# Substitutions in an antibody Fv against a (2Fe-2S)-binding protein

The target was a (2Fe-2S)-binding protein from Pseudomonadota: MPIVTFHKNGQTYRDEVAPKSNLVVRAGIKAYPYPHLQYQCGMGKCATCATRVLSGAEHLPPPNWKEKKQLGERLDQGWRLTCQLWIEHDIELQQD

The starting Fv, numbered sequentially along each chain: VH: QITLKESGPTLVKPTQTLTLTCTFSGFSLDDYYNFFSWIRQPPGKALEWLASIFPNDEKVYNPSLKSRLTVTKDTSKNQVVLTMTNMDPVDTATYYCARADFGVVLYWGQGTLVTVSS VL: DIQMTQSPSSLSTSVGDRVTITCRASQDSHFDLAWYQQKPGKAPKLLIYDDLHLGSGVASRFSGSGSGTDFTFTISSLQPEDVATYFCQQHLLFIATFGQGTKLEIK

The predicted pose of the binder on its target:
Amino acid sequence: MPIVTFHKNGQTYRDEVAPKSNLVVRAGIKAYPYPHLQYQCGMGKCATCATRVLSGAEHLPPPNWKEKKQLGERLDQGWRLTCQLWIEHDIELQQD
Amino acid sequence: QITLKESGPTLVKPTQTLTLTCTFSGFSLDDYYNFFSWIRQPPGKALEWLASIFPNDEKVYNPSLKSRLTVTKDTSKNQVVLTMTNMDPVDTATYYCARADFGVVLYWGQGTLVTVSS
Amino acid sequence: DIQMTQSPSSLSTSVGDRVTITCRASQDSHFDLAWYQQKPGKAPKLLIYDDLHLGSGVASRFSGSGSGTDFTFTISSLQPEDVATYFCQQHLLFIATFGQGTKLEIK
């Protein structure tokens, strides 16, 4: 079970998720990391769900075209669209 | 060349439970990070989304129908199954399974017409 | 819930004409609409999605525009094979909502 560490507004939250979990889908059904993760569209058409990946990025696939469009150079700074990520390994994310 | 095919009964009596199976080919459910949806279309009417199932087995249902719907998947058979309880003549529709990327349907099944009548 | 209002409900015009169909969403979901073509007895086919991207194998005469709550689908020069019903689609938080359709015919 992957452990997701989530930093928001100076607080740190941590819990397990099932493999192949999407954190925006989970927030939408009021599962961890609800209510802390901010998102809107849920489909890569905005950047509201963007998080900076502090650890675990080596396990993520290359950014897709939606992430390139919405994030641009922020991808080089470790940002990803959380709605586009399917979590299979431990990951540490920061939103703010 | 991903294909999806719906199977199940074409005639159901009121109050009965409908079970539809979607079988896919081209790739395995284990190899995909997309989700699958059930969508219906009453004759001459708009498409209506029913339910979706995600790679981690989480599910989302149309709120107006949630109490009547169950969706499951079997990755070993490349199948997704929809169950809808307490069928009524207003549920007469063509039922589609679909593969979607967050709200945009990329691949549709051929559809199966389910008629609900006495 | 997002409600989609599509206009017109039917349209009859000539080969070579420009066709315009509109959709209005009851609320802004921060993305463009998807547009589908459906021929009788067939499943819908994706034409336009996400920021005006054409679906695989879709002709360039098809285009979409608009944002927020007001969206337009255009066929620049109608062809005989374009006779179909056209639907818009938008979603909010993984809920898909479709327009009621526009039936397009050739005079």

All structures were modeled, and the effects on binding are estimates that have not been tested experimentally.

## VH Tyr33 to leucine and VL Phe94 to histidine

Leucine in place of VH Tyr33, with histidine in place of VL Phe94, gave a predicted decline from the running best, the starting Fv. Tyr33 in CDR-H1 had rested against target Trp86 and hydrogen-bonded to target Glu88, while Phe94 in CDR-L3 had covered target Val25. The mutant could not be placed reliably, and neither substitution could be blamed alone.

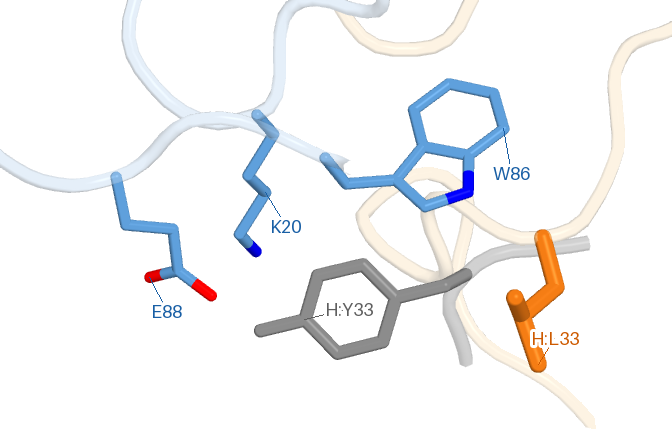
Leucine in place of VH Tyr33 near target Lys20, Trp86 and Glu88, with the old side chain gray, the new one orange and target residues blue. Here and below, any dashes link polar atoms that lie close in one sampled model; the description keeps to bonds found in a majority of the models.

## VL His30 to threonine

With threonine in place of VL His30, the Fv was predicted to bind worse. The CDR-L1 histidine had lain against target Gln40. Threonine may have been too short to do the same, although the mutant's position on the target was uncertain.

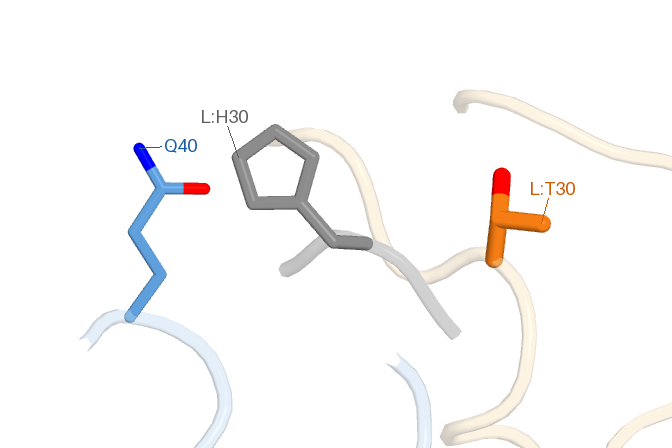
Threonine in place of VL His30 near target Gln40, overlaid on the earlier pose.

## VH Glu58 to tryptophan

Tryptophan in place of VH Glu58 decreased computed binding. This CDR-H2 glutamate had formed a salt bridge with target Arg26 and touched target Ile29. No dependable pose emerged, but lost charge and added bulk were both plausible causes.

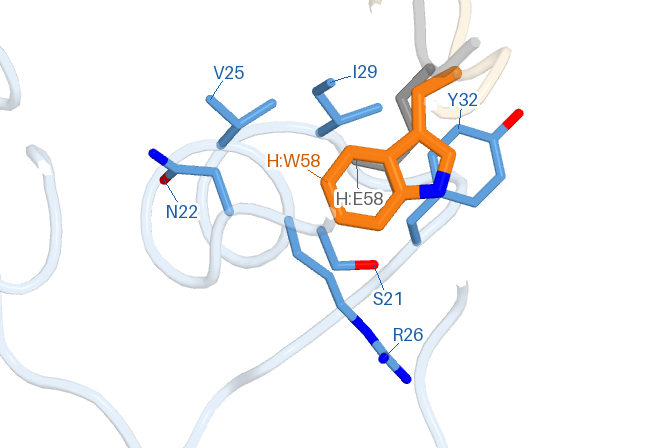
Tryptophan in place of VH Glu58 near target Val25, Arg26 and Ile29.

## VH Tyr33 to histidine and VL Leu93 to glutamine

Histidine in place of VH Tyr33 and glutamine in place of VL Leu93 together brought a decline in predicted affinity. Both original residues had leaned on target aromatic rings, Tyr33 on Trp86 and Leu93, in CDR-L3, on Tyr39. More polar side chains may have suited those rings less, but the complex was poorly defined and the effects were inseparable.

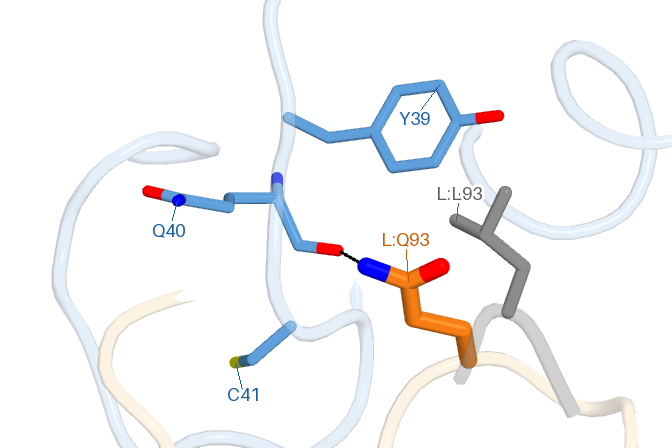
Glutamine in place of VL Leu93 near target Tyr39, Gln40 and Cys41.

## VH Glu58 to arginine

With arginine in place of VH Glu58, the Fv was expected to bind far worse. The acidic partner of target Arg26 had become positively charged. Repulsion would explain why this cost more than neutral tryptophan, though there was no trustworthy pose to confirm it.

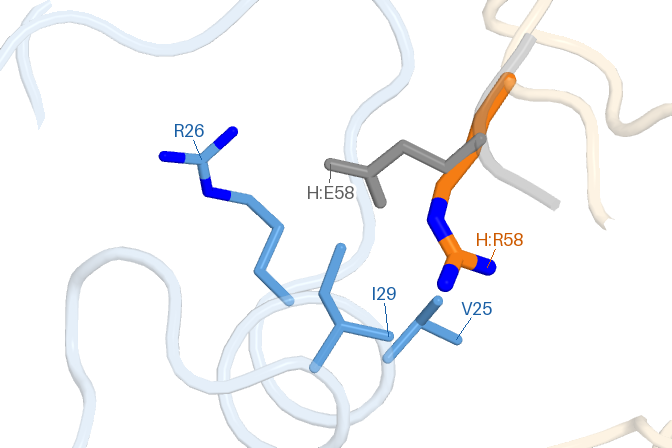
Arginine in place of VH Glu58 near target Val25, Arg26 and Ile29.

## VL Phe31 to leucine

Leucine in place of VL Phe31 made essentially no change to computed binding. The CDR-L1 phenylalanine had touched target Met43, and leucine kept that contact while reaching target Cys41 and Lys45. Elsewhere, a backbone hydrogen bond between VH Asp30 and target Lys20 disappeared. The ring seemed dispensable, but the starting Fv remained the running best.

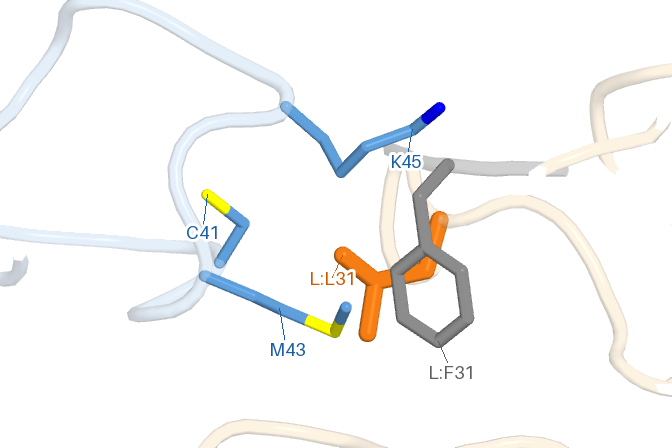
Leucine in place of VL Phe31 near target Cys41, Met43 and Lys45.

## VH Phe102 to isoleucine

Isoleucine in place of VH Phe102 gave a predicted improvement over the running best and was carried forward. The CDR-H3 phenylalanine had pressed against target Trp86, whereas isoleucine only grazed target Asn22, Val25, Gly42, Met43, Cys83 and Trp86. VL Phe94 also gained contact with target Ile29. Perhaps the smaller side chain let neighboring loops settle better, since its own light contacts hardly explained the gain.

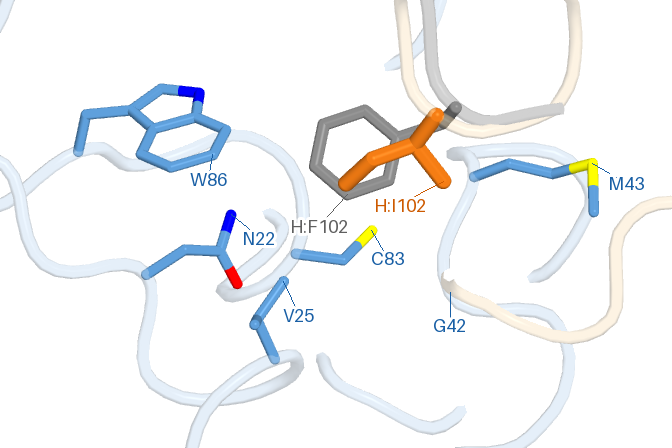
Isoleucine in place of VH Phe102 near target Val25, Met43 and Trp86.

## VH Asn56 to serine and VH Glu58 to aspartate

With serine in place of VH Asn56 and aspartate in place of VH Glu58, the Fv was predicted to bind better, and both were kept. Serine stayed against target Ser21 without asparagine's hydrogen bond, and aspartate preserved the salt bridge to target Arg26 and the contact with target Ile29.

Farther away, VL Asp32 gained a salt bridge to target Lys66, VL Leu92 met target Cys41, and VH Ile102 settled onto target Trp86. VH Pro55 left target Trp86, and VL Phe94 left target Ile29. Shorter CDR-H2 side chains may have let the Fv reseat, but neither was tested alone.

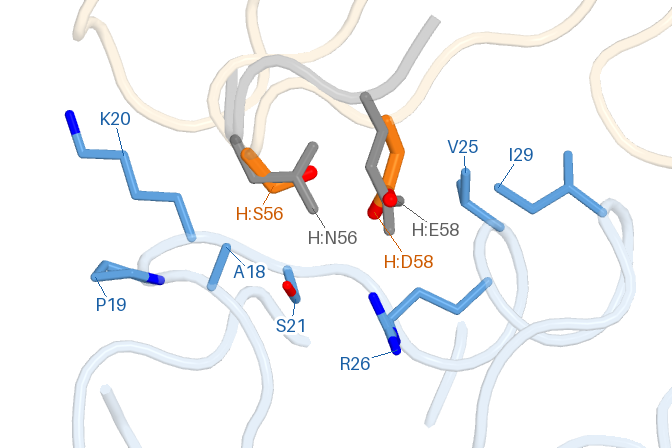
Serine and aspartate in place of VH Asn56 and Glu58 near target Ser21, Arg26 and Ile29.

## VL Phe31 to glutamine

Glutamine in place of VL Phe31 left computed binding about the same and was not kept. Phe31 had by then made a backbone hydrogen bond with target Lys45, which glutamine merely brushed. VL Asp32 lost its salt bridge to that lysine while VL His53 gained contact with target Trp65, possibly an even trade.

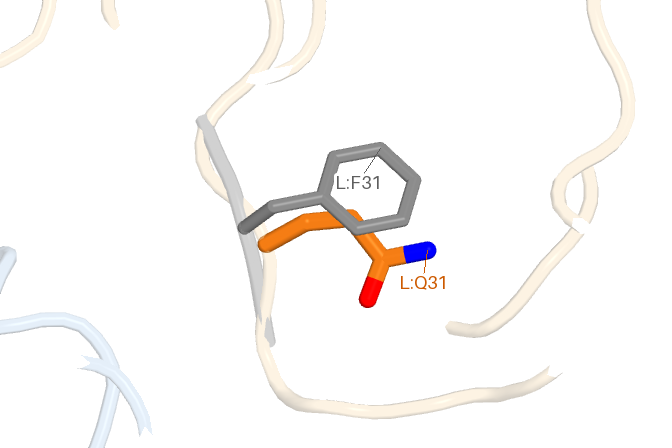
Glutamine in place of VL Phe31, with no target residue near enough to draw.

## VH Ser56 to phenylalanine

Phenylalanine in place of VH Ser56 caused a steep predicted decline from the running best. Serine had fitted against target Ser21, and the mutant had no reliable pose. Since asparagine had also fitted there, the ring was probably too large or too nonpolar for this target loop.

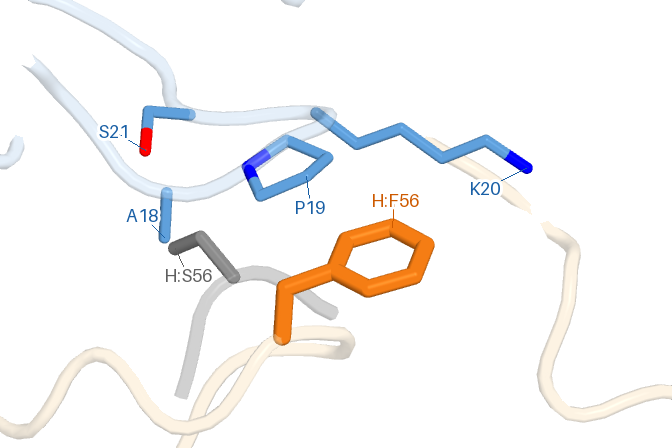
Phenylalanine in place of VH Ser56 near target Pro19, Lys20 and Ser21.

## VL Ser29 to isoleucine

With isoleucine in place of VL Ser29, the Fv was expected to bind worse. Serine had skimmed target Cys41, but isoleucine found no lasting partner. VL Asp32 lost packing against target Met43 and Lys45, and VH Phe54 against target Trp86, although VH Pro55 and Val104 reached target Trp86 and Met43, respectively. The branched side chain may have disturbed CDR-L1.

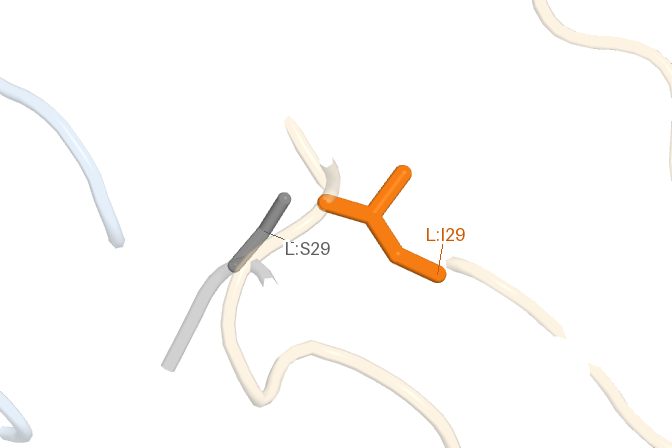
Isoleucine in place of VL Ser29, with no target residue near enough to draw.

## VH Phe54 to leucine

Leucine in place of VH Phe54 decreased modeled binding. Both side chains reached target Val25 and Trp86 from CDR-H2, so the contacts alone did not explain the loss. A broad aromatic face may have covered this hydrophobic patch better.

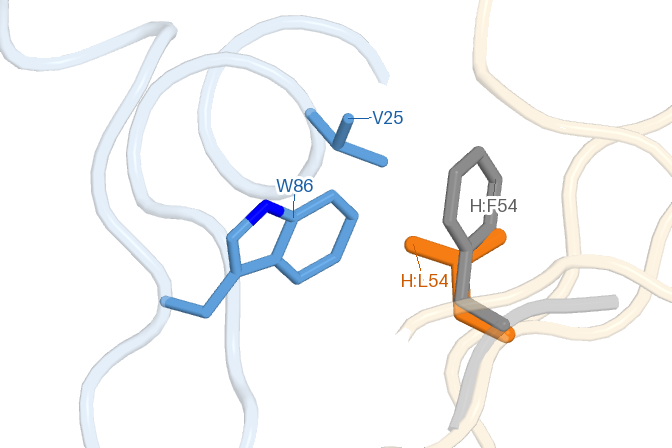
Leucine in place of VH Phe54 near target Val25 and Trp86.

## VH Tyr33 to lysine

Lysine in place of VH Tyr33 produced no real departure from the running best in predicted affinity, so tyrosine stayed. Tyrosine had rested on target Trp86, which lysine scarcely reached. That packing apparently contributed little in this background.

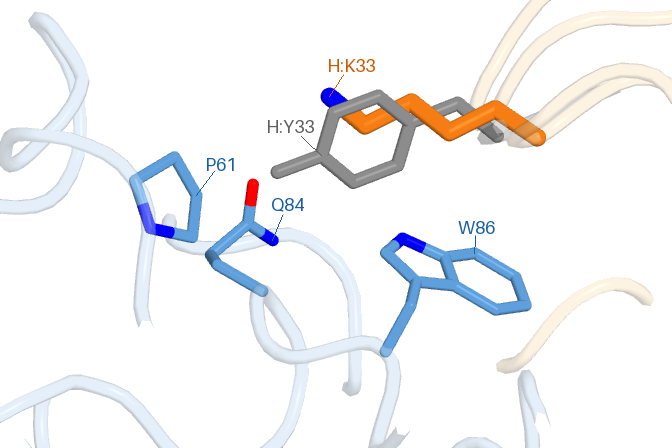
Lysine in place of VH Tyr33 near target Pro61, Gln84 and Trp86.

## VH Phe35 to tryptophan

With tryptophan in place of VH Phe35, the Fv was predicted to bind better and became the running best. The CDR-H1 phenylalanine had made no consistent target contact, whereas the larger indole reached target Met43 and Trp86, plausibly filling spare space beside these nonpolar side chains. VH Tyr32 also gained a hydrogen bond to target Glu88. In exchange, VH Ile102 left target Met43 and Trp86, and VL Phe31 lost its backbone hydrogen bond with target Lys45.

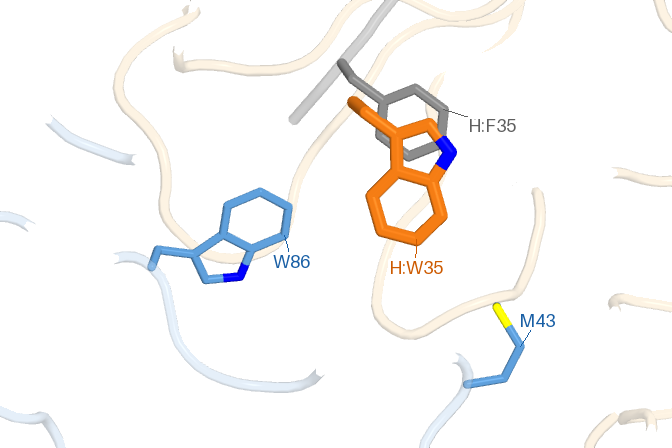
Tryptophan in place of VH Phe35 near target Met43 and Trp86.

## VL Ser29 to isoleucine and VL Leu92 to histidine

Isoleucine in place of VL Ser29, combined with histidine in place of VL Leu92, decreased computed binding. Isoleucine lost serine's faint touch on target Gln40. In CDR-L3, histidine retained leucine's contact with target Cys41 and added a hydrogen bond to the target Gln40 backbone.

VL His30 also bonded to target Gln40, VH Val60 met target Ile29, and VH Tyr33 took over from VH Tyr32 in bonding to target Glu88. However, VL Asp32 lost its salt bridge to target Lys66, and VL Asp50 left target Trp65. The isoleucine was suspect, having been unfavorable alone, but histidine's share remained unknown.

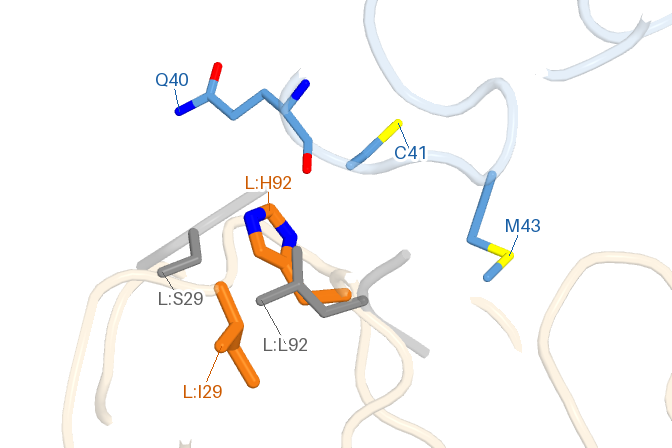
Isoleucine and histidine in place of VL Ser29 and Leu92, with target Gln40, Cys41 and Met43.

## VH Ala100 to isoleucine

Isoleucine in place of VH Ala100 gave no appreciable predicted departure from the running best and was not adopted. Neither residue steadily touched the target from this CDR-H3 position. VL Phe94 picked up target Val24 and Gly42 without evident benefit.

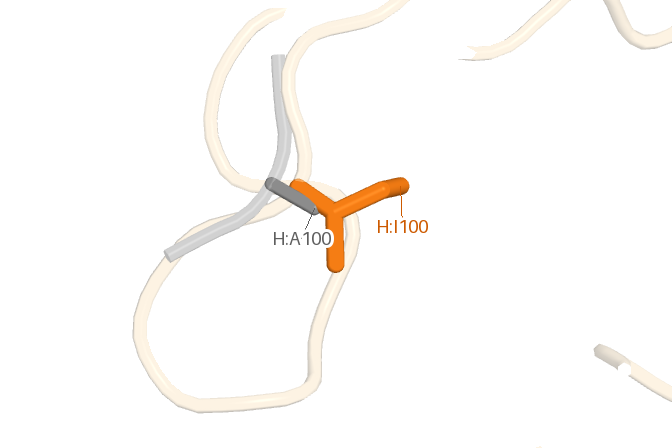
Isoleucine in place of VH Ala100, with no target residue near enough to draw.

## VH Ser56 to leucine and VH Asp58 to isoleucine

With leucine in place of VH Ser56 and isoleucine in place of VH Asp58, the Fv was expected to bind far worse. Serine had sat against target Ser21 and aspartate against target Ile29, but the mutant could not be positioned with confidence. The result fitted a preference for compact polar residues here, without showing which substitution mattered more.

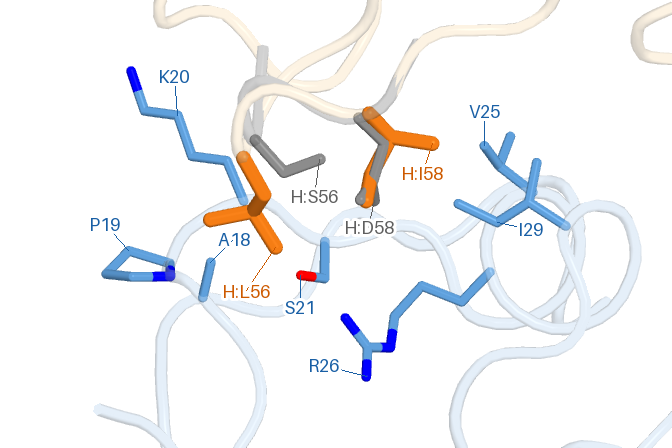
Leucine and isoleucine in place of VH Ser56 and Asp58, overlaid on the earlier pose near target Ser21, Arg26 and Ile29.

## The best design and what the predictions favored

The overall best carried tryptophan in place of Phe35, serine in place of Asn56, aspartate in place of Glu58 and isoleucine in place of Phe102, all in VH. Its predicted binding was far better than the starting Fv's, and its interface was modeled with moderate confidence.

Its sequence: VH: QITLKESGPTLVKPTQTLTLTCTFSGFSLDDYYNWFSWIRQPPGKALEWLASIFPSDDKVYNPSLKSRLTVTKDTSKNQVVLTMTNMDPVDTATYYCARADIGVVLYWGQGTLVTVSS VL: DIQMTQSPSSLSTSVGDRVTITCRASQDSHFDLAWYQQKPGKAPKLLIYDDLHLGSGVASRFSGSGSGTDFTFTISSLQPEDVATYFCQQHLLFIATFGQGTKLEIK

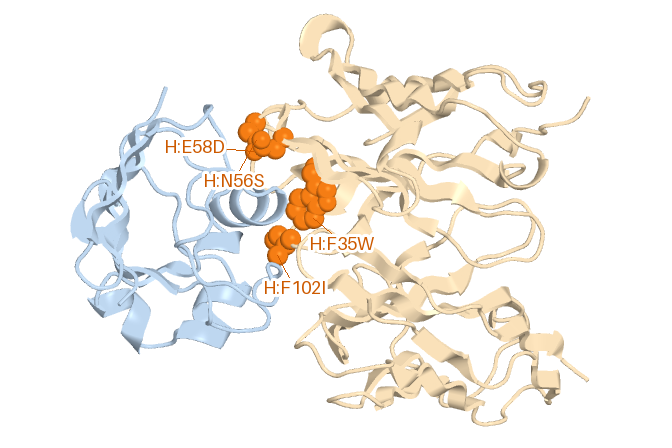
The final complex, with the target pale blue, the Fv pale orange and the substituted side chains as orange spheres.

The predictions favored large aromatics over the target's hydrophobic Val25, Met43 and Trp86, specifically tryptophan at VH 35 and phenylalanine at VH 54. At VH 102 they preferred the smaller isoleucine, which ended up against target Lys66 with a backbone hydrogen bond. Near target Ser21, Arg26 and Ile29, they favored a small polar residue at VH 56 paired with an acid at VH 58, although the Arg26 salt bridge was absent from the final model.

In VL, the favored design used Asp32, Asp50 and Asp51 to complement the target's Lys45, Lys66 and Lys69. VL His30 and CDR-L3 His91, Leu92 and Leu93 lined the target loop from Tyr39 to Met43, while VL Phe94 covered target Val25. VL 31 tolerated leucine or glutamine, VH 33 lysine and VH 100 isoleucine, all without predicted gain.

The predictions argued against bulky hydrophobic residues at VH 56 and 58, positive charge at VH 58, leucine at VH 54, isoleucine at VL 29 and threonine at VL 30.